The target, a DUF4178 domain-containing protein from Pseudomonas: METLKKKRVVKENNGQVVVEGRKIPVLNIPAVQGVINGRLKIDDGDNVDIEFRGNSEREELYFYWLREPHYFFLLAKKEDPHTELAFWGDELKVGSHQIGWGANEVQAEFFRHGSTGYPQSESRGSLTVLFITEEGGFDVIEGHFSFNYIDYSEEKPRDVVFSCPTFRLRVPK

The starting design, a 77-residue minibinder: MELSDEEWEKRRKKRLAKRLKEAVKILKKIAETEVLKELYEKLKEEEPDFENMSSEELMMRVKLLDNIERKYDQAQQ

A model of the two together, with the target as the first chain:
Amino acid sequence: METLKKKRVVKENNGQVVVEGRKIPVLNIPAVQGVINGRLKIDDGDNVDIEFRGNSEREELYFYWLREPHYFFLLAKKEDPHTELAFWGDELKVGSHQIGWGANEVQAEFFRHGSTGYPQSESRGSLTVLFITEEGGFDVIEGHFSFNYIDYSEEKPRDVVFSCPTFRLRVPK
Amino acid sequence: MELSDEEWEKRRKKRLAKRLKEAVKILKKIAETEVLKELYEKLKEEEPDFENMSSEELMMRVKLLDNIERKYDQAQQ
Repeated sequence: METLKKKRVVKENNGQVVVEGRKIPVLNIPAVQGVINGRLKIDDGDNVDIEFRGNSEREELYFYWLREPHYFFLLAKKEDPHTELAFWGDELKVGSHQIGWGANEVQAEFFRHGSTGYPQSESRGSLTVLFITEEGGFDVIEGHFSFNYIDYSEEKPRDVVFSCPTFRLRVPK
Repeated sequence: MELSDEEWEKRRKKRLAKRLKEAVKILKKIAETEVLKELYEKLKEEEPDFENMSSEELMMRVKLLDNIERKYDQAQQ
């Protein structure tokens, strides 16, 4: 089941874009600094290490965090090949979060062009936040995760596991 | 056949925009609960300008709406 989303609704998260007879090229959530050290395994195939990094040269991490009312969205994206990892849910706090389709669970999707299809099945697993540390105007979030789902994009269904022993995100307050 | 990253991104944005448009029609039905209504009203400030949104912004908005729908479905059970 998929849902839709409206243009920017939180004042603090982006500086609103105003159009006055001239187009504003793109509305964007902010890229953030950090790293996600991921690992992809499909069925009994070899592990594939996939790193997502956020810095001035590699803007591969995006994070949106609405603290009241609660909502967060994390996107890790890179090219060659196009690869996406996304998490979203109500609240991201220190502790373990179940990944699934329950109303209070975190949802996760993964896609890699040429390797997996578009997400079509429920992911299950956990996302754990070990620390949230304040550094100036930022929060630094550290943790790990692992989840799996069934990829039905090909004739034979495939077990997909995506895991990350360490991630670190530096997100604006 | 392998699409370039640019062509792939263009197609993905079209799919996301279509899904966002469809869900706006559904959001009116789910704005009846107090919690979801408040969240929906804060996010429904303007008609979306899909042409001027990045795919990242579109995806974030689609997932936000998905999250709202899930809570609404739970509240109806």

The site is a surface of strands bordered by loops. Binder helix 3 lies across a hydrophobic patch that includes target Ile29, Tyr71, Phe73 and Leu75, while helix 1 sits near target Lys77, Glu84 and Tyr118. Nothing here has been assayed: every structure and every effect on binding is a model's prediction. Each trial makes substitutions in the best binder so far, called the parent.

## Trial 1: positions 61 and 70

For Arg61→Asn with Arg70→Tyr, the predicted verdict is a severely impaired binder. On helix 3, Arg61 has no steady partner, but Arg70 rests against target Trp101 and Ala103 and hydrogen-bonds to target Gln107. Tyrosine may not reproduce that flexible, polar reach, though the variant cannot be placed reliably and either substitution could be responsible.

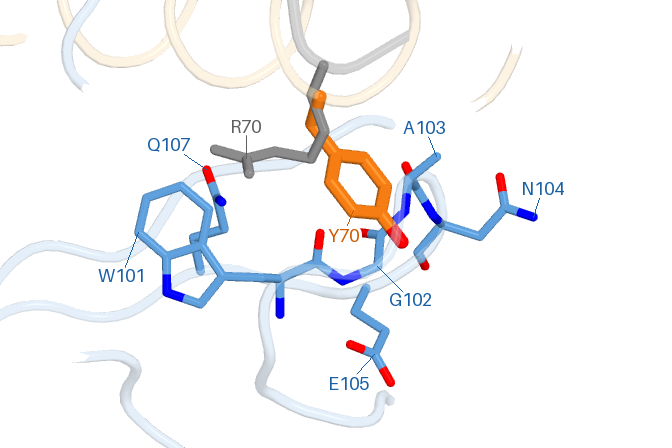
Arg70→Tyr overlaid on the parent's pose, with the old side chain gray, the new one orange and target residues including Trp101, Ala103 and Gln107 blue. Here and below, any dashes link polar atoms that lie close in one sampled model; some don't hold up in repeat predictions, and the text doesn't count them.

## Trial 2: positions 3 and 60

The binder with Leu3→His and Met60→Gln is a far weaker predicted hit than the parent. Its loop residue Leu3 only grazes target His113, whereas Met60 nestles among target Ile29, Tyr64, Tyr71 and Phe73. The new pose is uncertain, but burying a polar amide there seems the likelier cost.

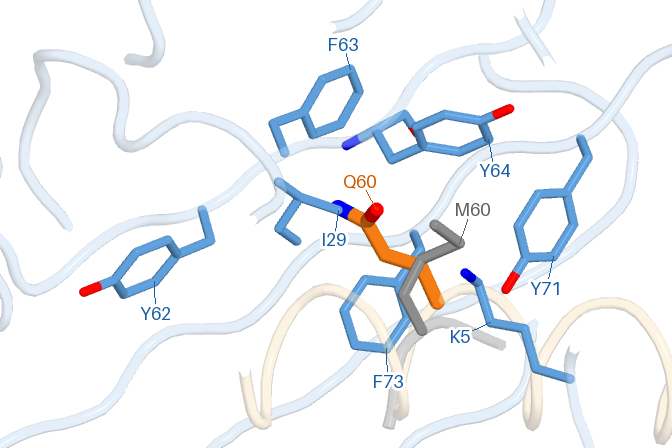
Met60→Gln overlaid on the parent's pose, among target Ile29, Tyr64, Tyr71 and Phe73.

## Trial 3: position 58

Leu58→Glu is predicted to destabilize the complex. Binder Leu58, on helix 3, makes no lasting target contact, and the variant has no dependable pose, so contacts do not explain the loss.

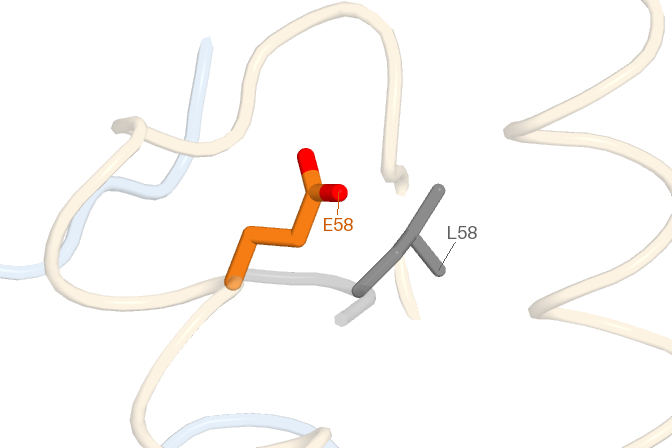
Leu58→Glu overlaid on the parent's pose, with no target residue near enough to draw.

## Trial 4: positions 61 and 70

The binder with Arg61→Phe and Arg70→Asp is expected to underperform the parent by a wide margin. Aspartate reverses Arg70's charge and may be too short to reach target Trp101 and Gln107. The pose is unresolved, however, and phenylalanine could share the blame.

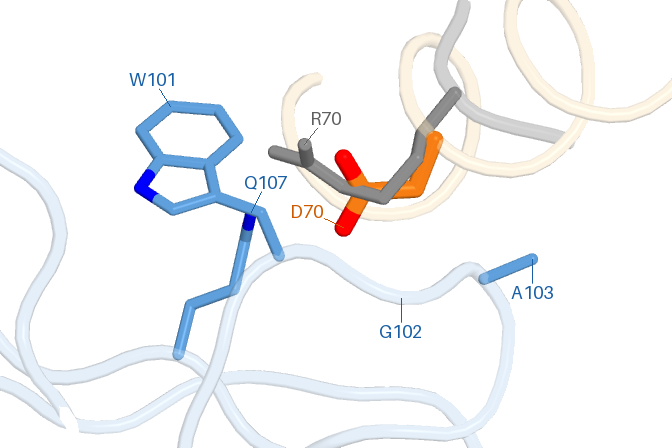
Arg70→Asp overlaid on the parent's pose, near target Trp101, Ala103 and Gln107.

## Trial 5: positions 46 and 56

Glu46→Lys with Glu56→His renders the binder far less potent in the model. Binder Glu46, on helix 2, has no regular target partner. Glu56 lies against target Ile29, Tyr62 and Leu75 and forms a salt bridge with target Lys77. Histidine may fit there poorly, but the variant's placement is unclear and neither change is isolated.

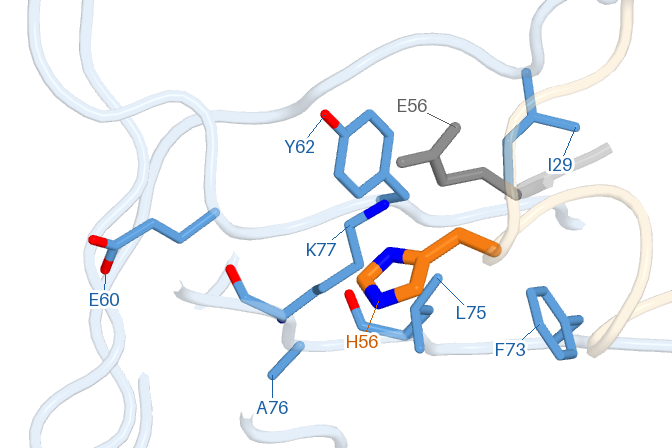
Glu56→His overlaid on the parent's pose, near target Ile29, Tyr62, Leu75 and Lys77.

## Trial 6: position 20

The computed verdict on Leu20→Arg is a greatly impaired binder. Binder Leu20, on helix 1, has no persistent target contact, and no reliable pose emerges to explain the result. A charge here might disturb the binder's own fold.

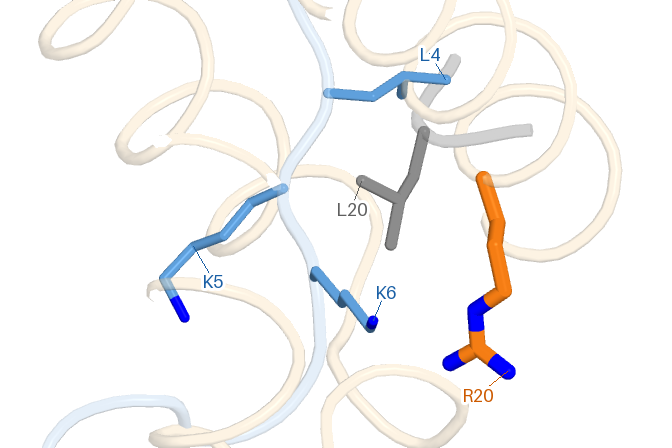
Leu20→Arg overlaid on the parent's pose, with target Leu4, Lys5 and Lys6.

## Trial 7: position 64

With Leu64→Ile, the binder is a weaker predicted hit than the parent. Binder Leu64 meets target Tyr71 through packing and a backbone hydrogen bond. The variant's pose is doubtful, but isoleucine branches closer to the backbone, which may suit both the helix and the neighbouring ring less well.

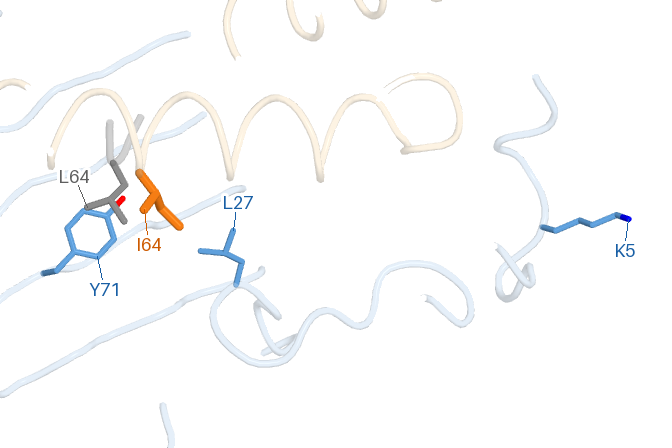
Leu64→Ile beside target Leu27 and Tyr71.

## Trial 8: position 43

Leu43→Ile destabilizes the modelled complex. Binder Leu43, on helix 2, has no steady target contact in this parent, and the variant cannot be positioned with confidence, leaving the cause unexplained. The starting design is still the parent.

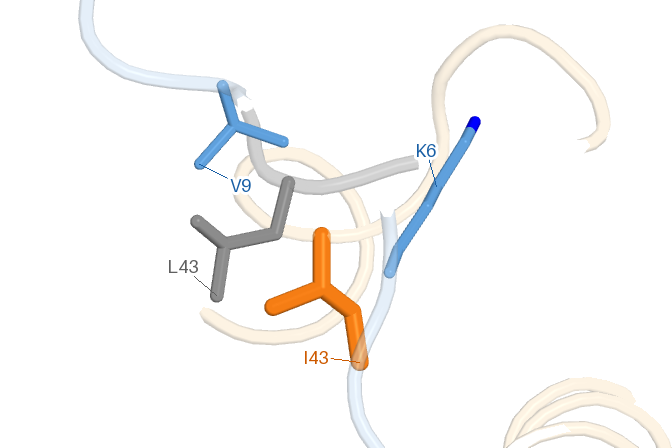
Leu43→Ile overlaid on the parent's pose, with target Lys6 and Val9.

## Trial 9: position 56

The binder with Glu56→Pro is predicted to outbind the parent. Proline keeps the packing against target Ile29, Tyr62 and Leu75. The pose shifts, and target Lys77 loses both its salt bridge to this position and its hydrogen bond to binder Ser55.

Proline is often comfortable in a helix's first turn, as here, and its compact, nonpolar ring may suit this patch better than glutamate or histidine. Pro56 is carried forward.

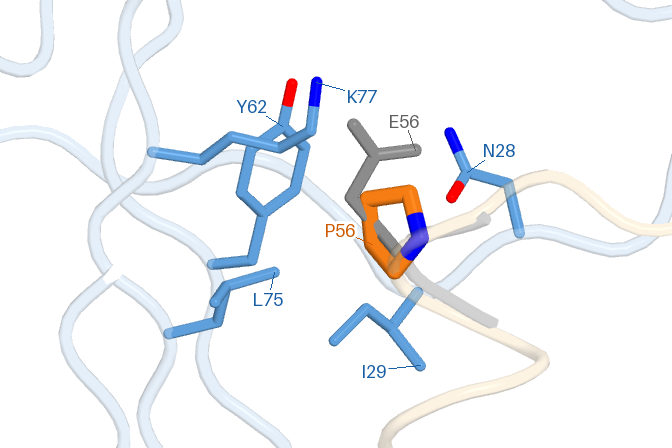
Glu56→Pro among target Ile29, Tyr62, Leu75 and Lys77.

## Trial 10: positions 15 and 54

Arg15→Ile with Ser54→Leu sharply lowers the binder's predicted potency. In the parent, Arg15 on helix 1 hydrogen-bonds to target Tyr118, and loop residue Ser54 to target Asn28. Neither hydrocarbon side chain can make such a bond, a plausible cost, although the new pose is undetermined.

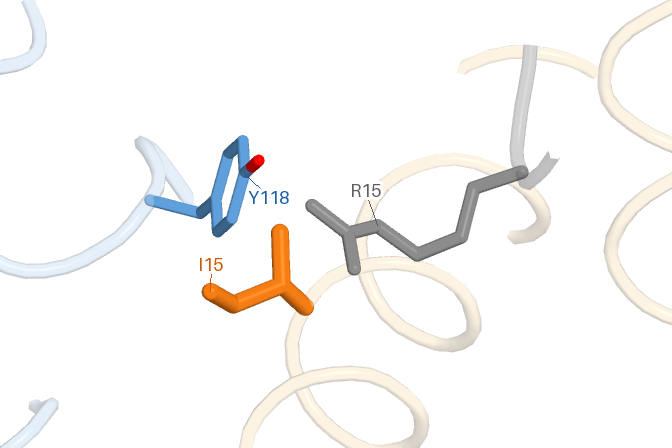
Arg15→Ile overlaid on the parent's pose, beside target Tyr118.

## Trial 11: positions 42 and 57

For Lys42→Gln with Glu57→Asn, the predicted verdict is a greatly improved binder. Asn57 keeps the hydrogen bond to the backbone of target Ile29 and trades packing against target Leu27 and Asn28 for a hydrogen bond to the latter. As the pose shifts, binder position 42 moves from target Pro69 to Leu27, joined there by binder Leu39 and Leu43, and binder Glu38 forms a salt bridge with target Arg22.

Engaging helix 2 probably outweighs the losses, which include binder Ser54's bond to target Asn28 and Pro56's contact with target Ile29. Neither substitution can be credited alone, and both are kept.

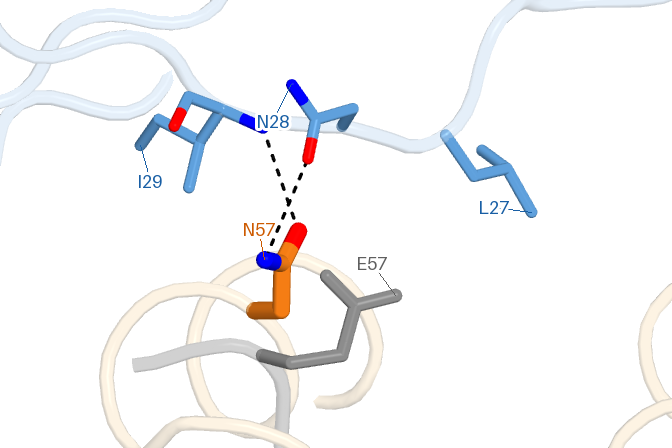
Glu57→Asn beside target Leu27, Asn28 and Ile29, with the old binder laid onto the new pose.

## Trial 12: position 12

The binder with Arg12→His is a comparable hit to the parent in the model. On helix 1, a salt bridge to target Glu84 gives way to hydrogen bonding and packing with target Glu84 and Tyr118. The exchange appears roughly even, and Arg12 stays.

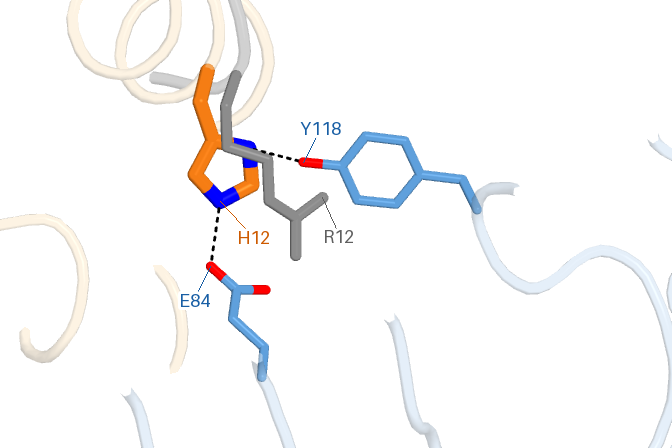
Arg12→His beside target Glu84 and Tyr118.

## Trial 13: positions 8 and 42

Trp8→Tyr with Gln42→Tyr strongly destabilizes the predicted complex. Binder Tyr8 retains tryptophan's contacts with target His82, Phe111 and Tyr118, and Tyr42 reaches target Ile24 as well as Leu27. However, binder Glu38 loses target Arg22, and binder Leu39 leaves target Leu27. A bulky ring at 42 may unsettle helix 2, or a smaller one at 8 may cover its patch less fully.

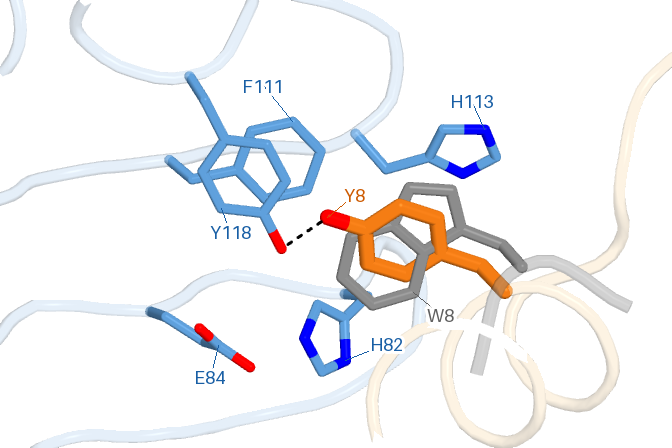
Trp8→Tyr among target His82, Phe111, His113 and Tyr118.

## Trial 14: position 71

The binder with Lys71→Phe is expected to match the parent. Lysine's salt bridge to target Asp90 disappears and phenylalanine finds no steady partner, while binder Arg70 gains contact with target Ala103. This bridge, late in helix 3, seems dispensable, but the parent keeps Lys71.

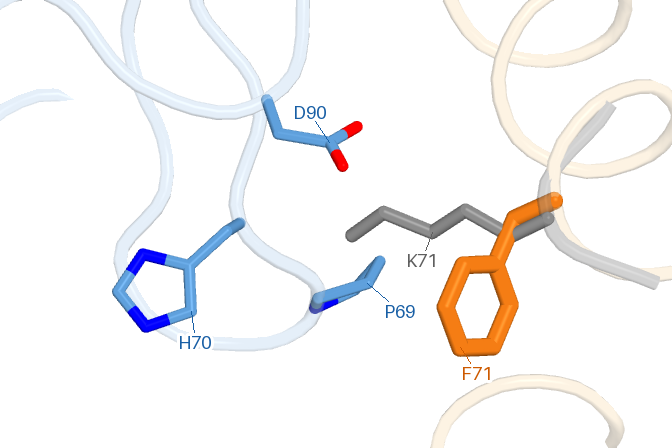
Lys71→Phe near target Pro69, His70 and Asp90.

## Trial 15: positions 39 and 70

Leu39→Ala with Arg70→Ile renders the binder far less potent in the prediction. In the parent, Leu39 touches target Leu27, while Arg70 lies against target Gln107 and hydrogen-bonds to the backbone of target Gly102. Alanine offers less surface and isoleucine's side chain cannot donate that bond. Either could matter, and no trustworthy pose settles it.

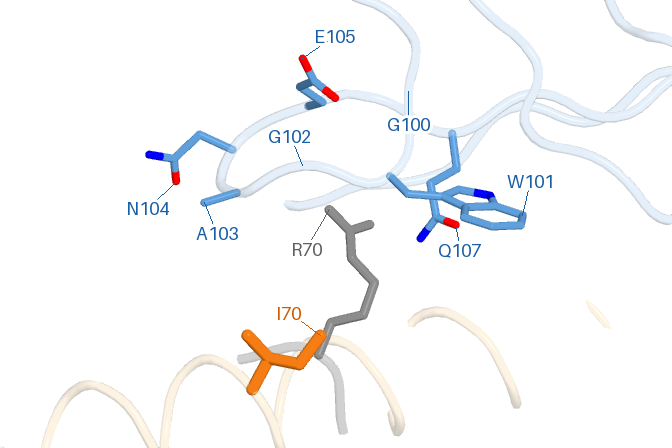
Arg70→Ile overlaid on the parent's pose, near target Trp101, Gly102, Ala103 and Gln107.

## Trial 16: position 67

The computed verdict on Asn67→His is an improved binder. Histidine preserves asparagine's packing against target Tyr71 and Gly89 and its hydrogen bond to target Asp90. It also rests against that aspartate and bonds to the backbone of target His70, suggesting that a larger polar ring spans this space better. Nearby, binder Arg70 exchanges its bond to target Gly102 for packing against target Trp101 and Ala103. His67 joins the parent.

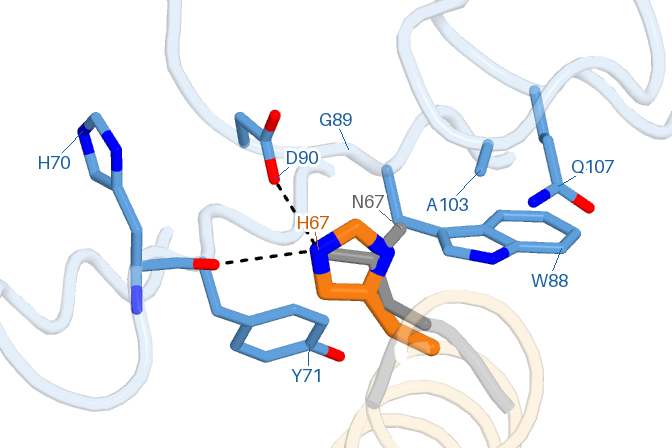
Asn67→His among target His70, Tyr71, Gly89 and Asp90.

## Trial 17: position 9

With Glu9→Asp, the binder is predicted to be a hit on a par with the parent. The shorter acid on helix 1 keeps both the salt bridge to target Lys77 and the like charge near target Glu79, so the balance probably changes little. Glu9 stays.

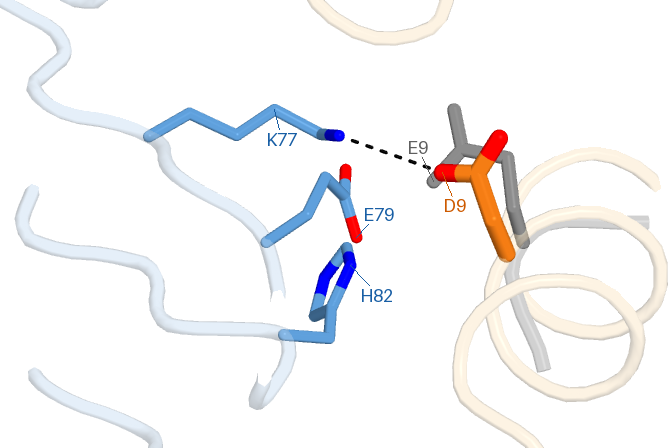
Glu9→Asp near target Lys77, Glu79 and His82.

## Trial 18: positions 64 and 74

Leu64→Asp with Gln74→Thr greatly destabilizes the computed complex. Thr74 keeps glutamine's contact with target Ala103. Asp64 holds target Tyr71 and gains a salt bridge to target Arg22, but loses target Leu66. In the shifted pose, binder Leu36 and Leu39 leave target Pro69 and Leu27. The cost of a charge in hydrophobic surroundings may exceed the bridge's value, though Thr74 could contribute.

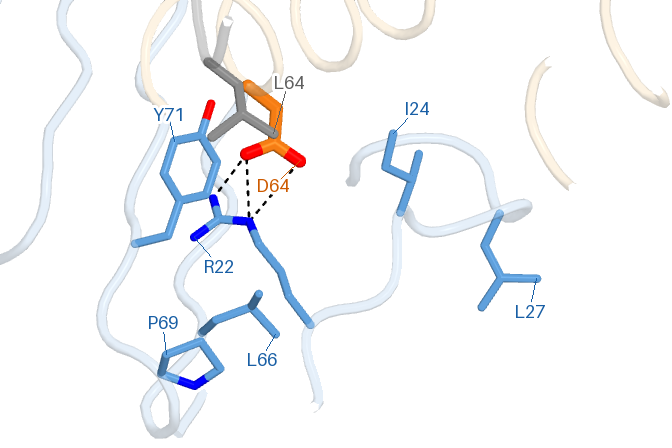
Leu64→Asp among target Arg22, Leu27, Leu66 and Tyr71.

## The resulting design

The best design carries Lys42→Gln, Glu56→Pro, Glu57→Asn and Asn67→His, and is predicted to bind far better than the start, with a confidently modelled interface.

Its sequence: MELSDEEWEKRRKKRLAKRLKEAVKILKKIAETEVLKELYEQLKEEEPDFENMSSPNLMMRVKLLDHIERKYDQAQQ

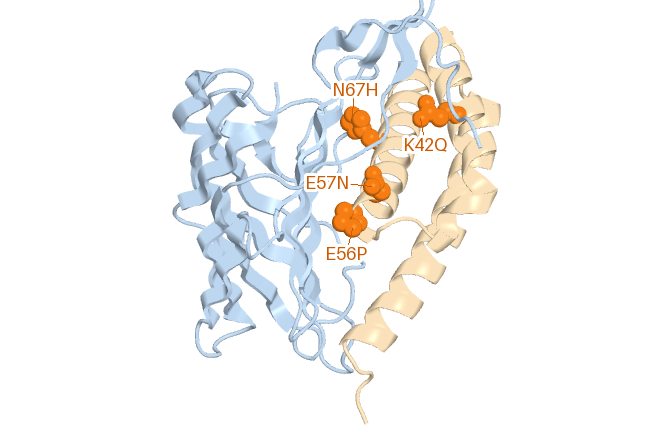
The whole final complex, with the target pale blue, the binder pale orange and side chains that differ from the start as orange spheres.

## What this target wants

The predictions favor a nonpolar centre on binder helix 3: compact Pro56 against target Tyr62 and Leu75, Met60 against target Tyr64 and Phe73, and Leu64 against target Leu66 and Tyr71. Polar side chains that reach the target's backbone flank it, namely Asn57 and His67. On helix 2, Leu39, Gln42 and Leu43 gather around target Leu27, while helix 1 sets aromatic Trp8 against target His82 and Phe111.

Some salt-bridging positions are more forgiving: Asp9, His12 and Phe71 in the binder each leave predicted binding about the same. The predictions favor keeping Arg70 and avoiding a polar residue at 60, an acid at 64 or a bulky ring at 42, though that evidence comes from paired substitutions. They also disfavor charges at binder Leu20 and Leu58, which lack steady target contacts, and even the modest change to isoleucine at 43 or 64.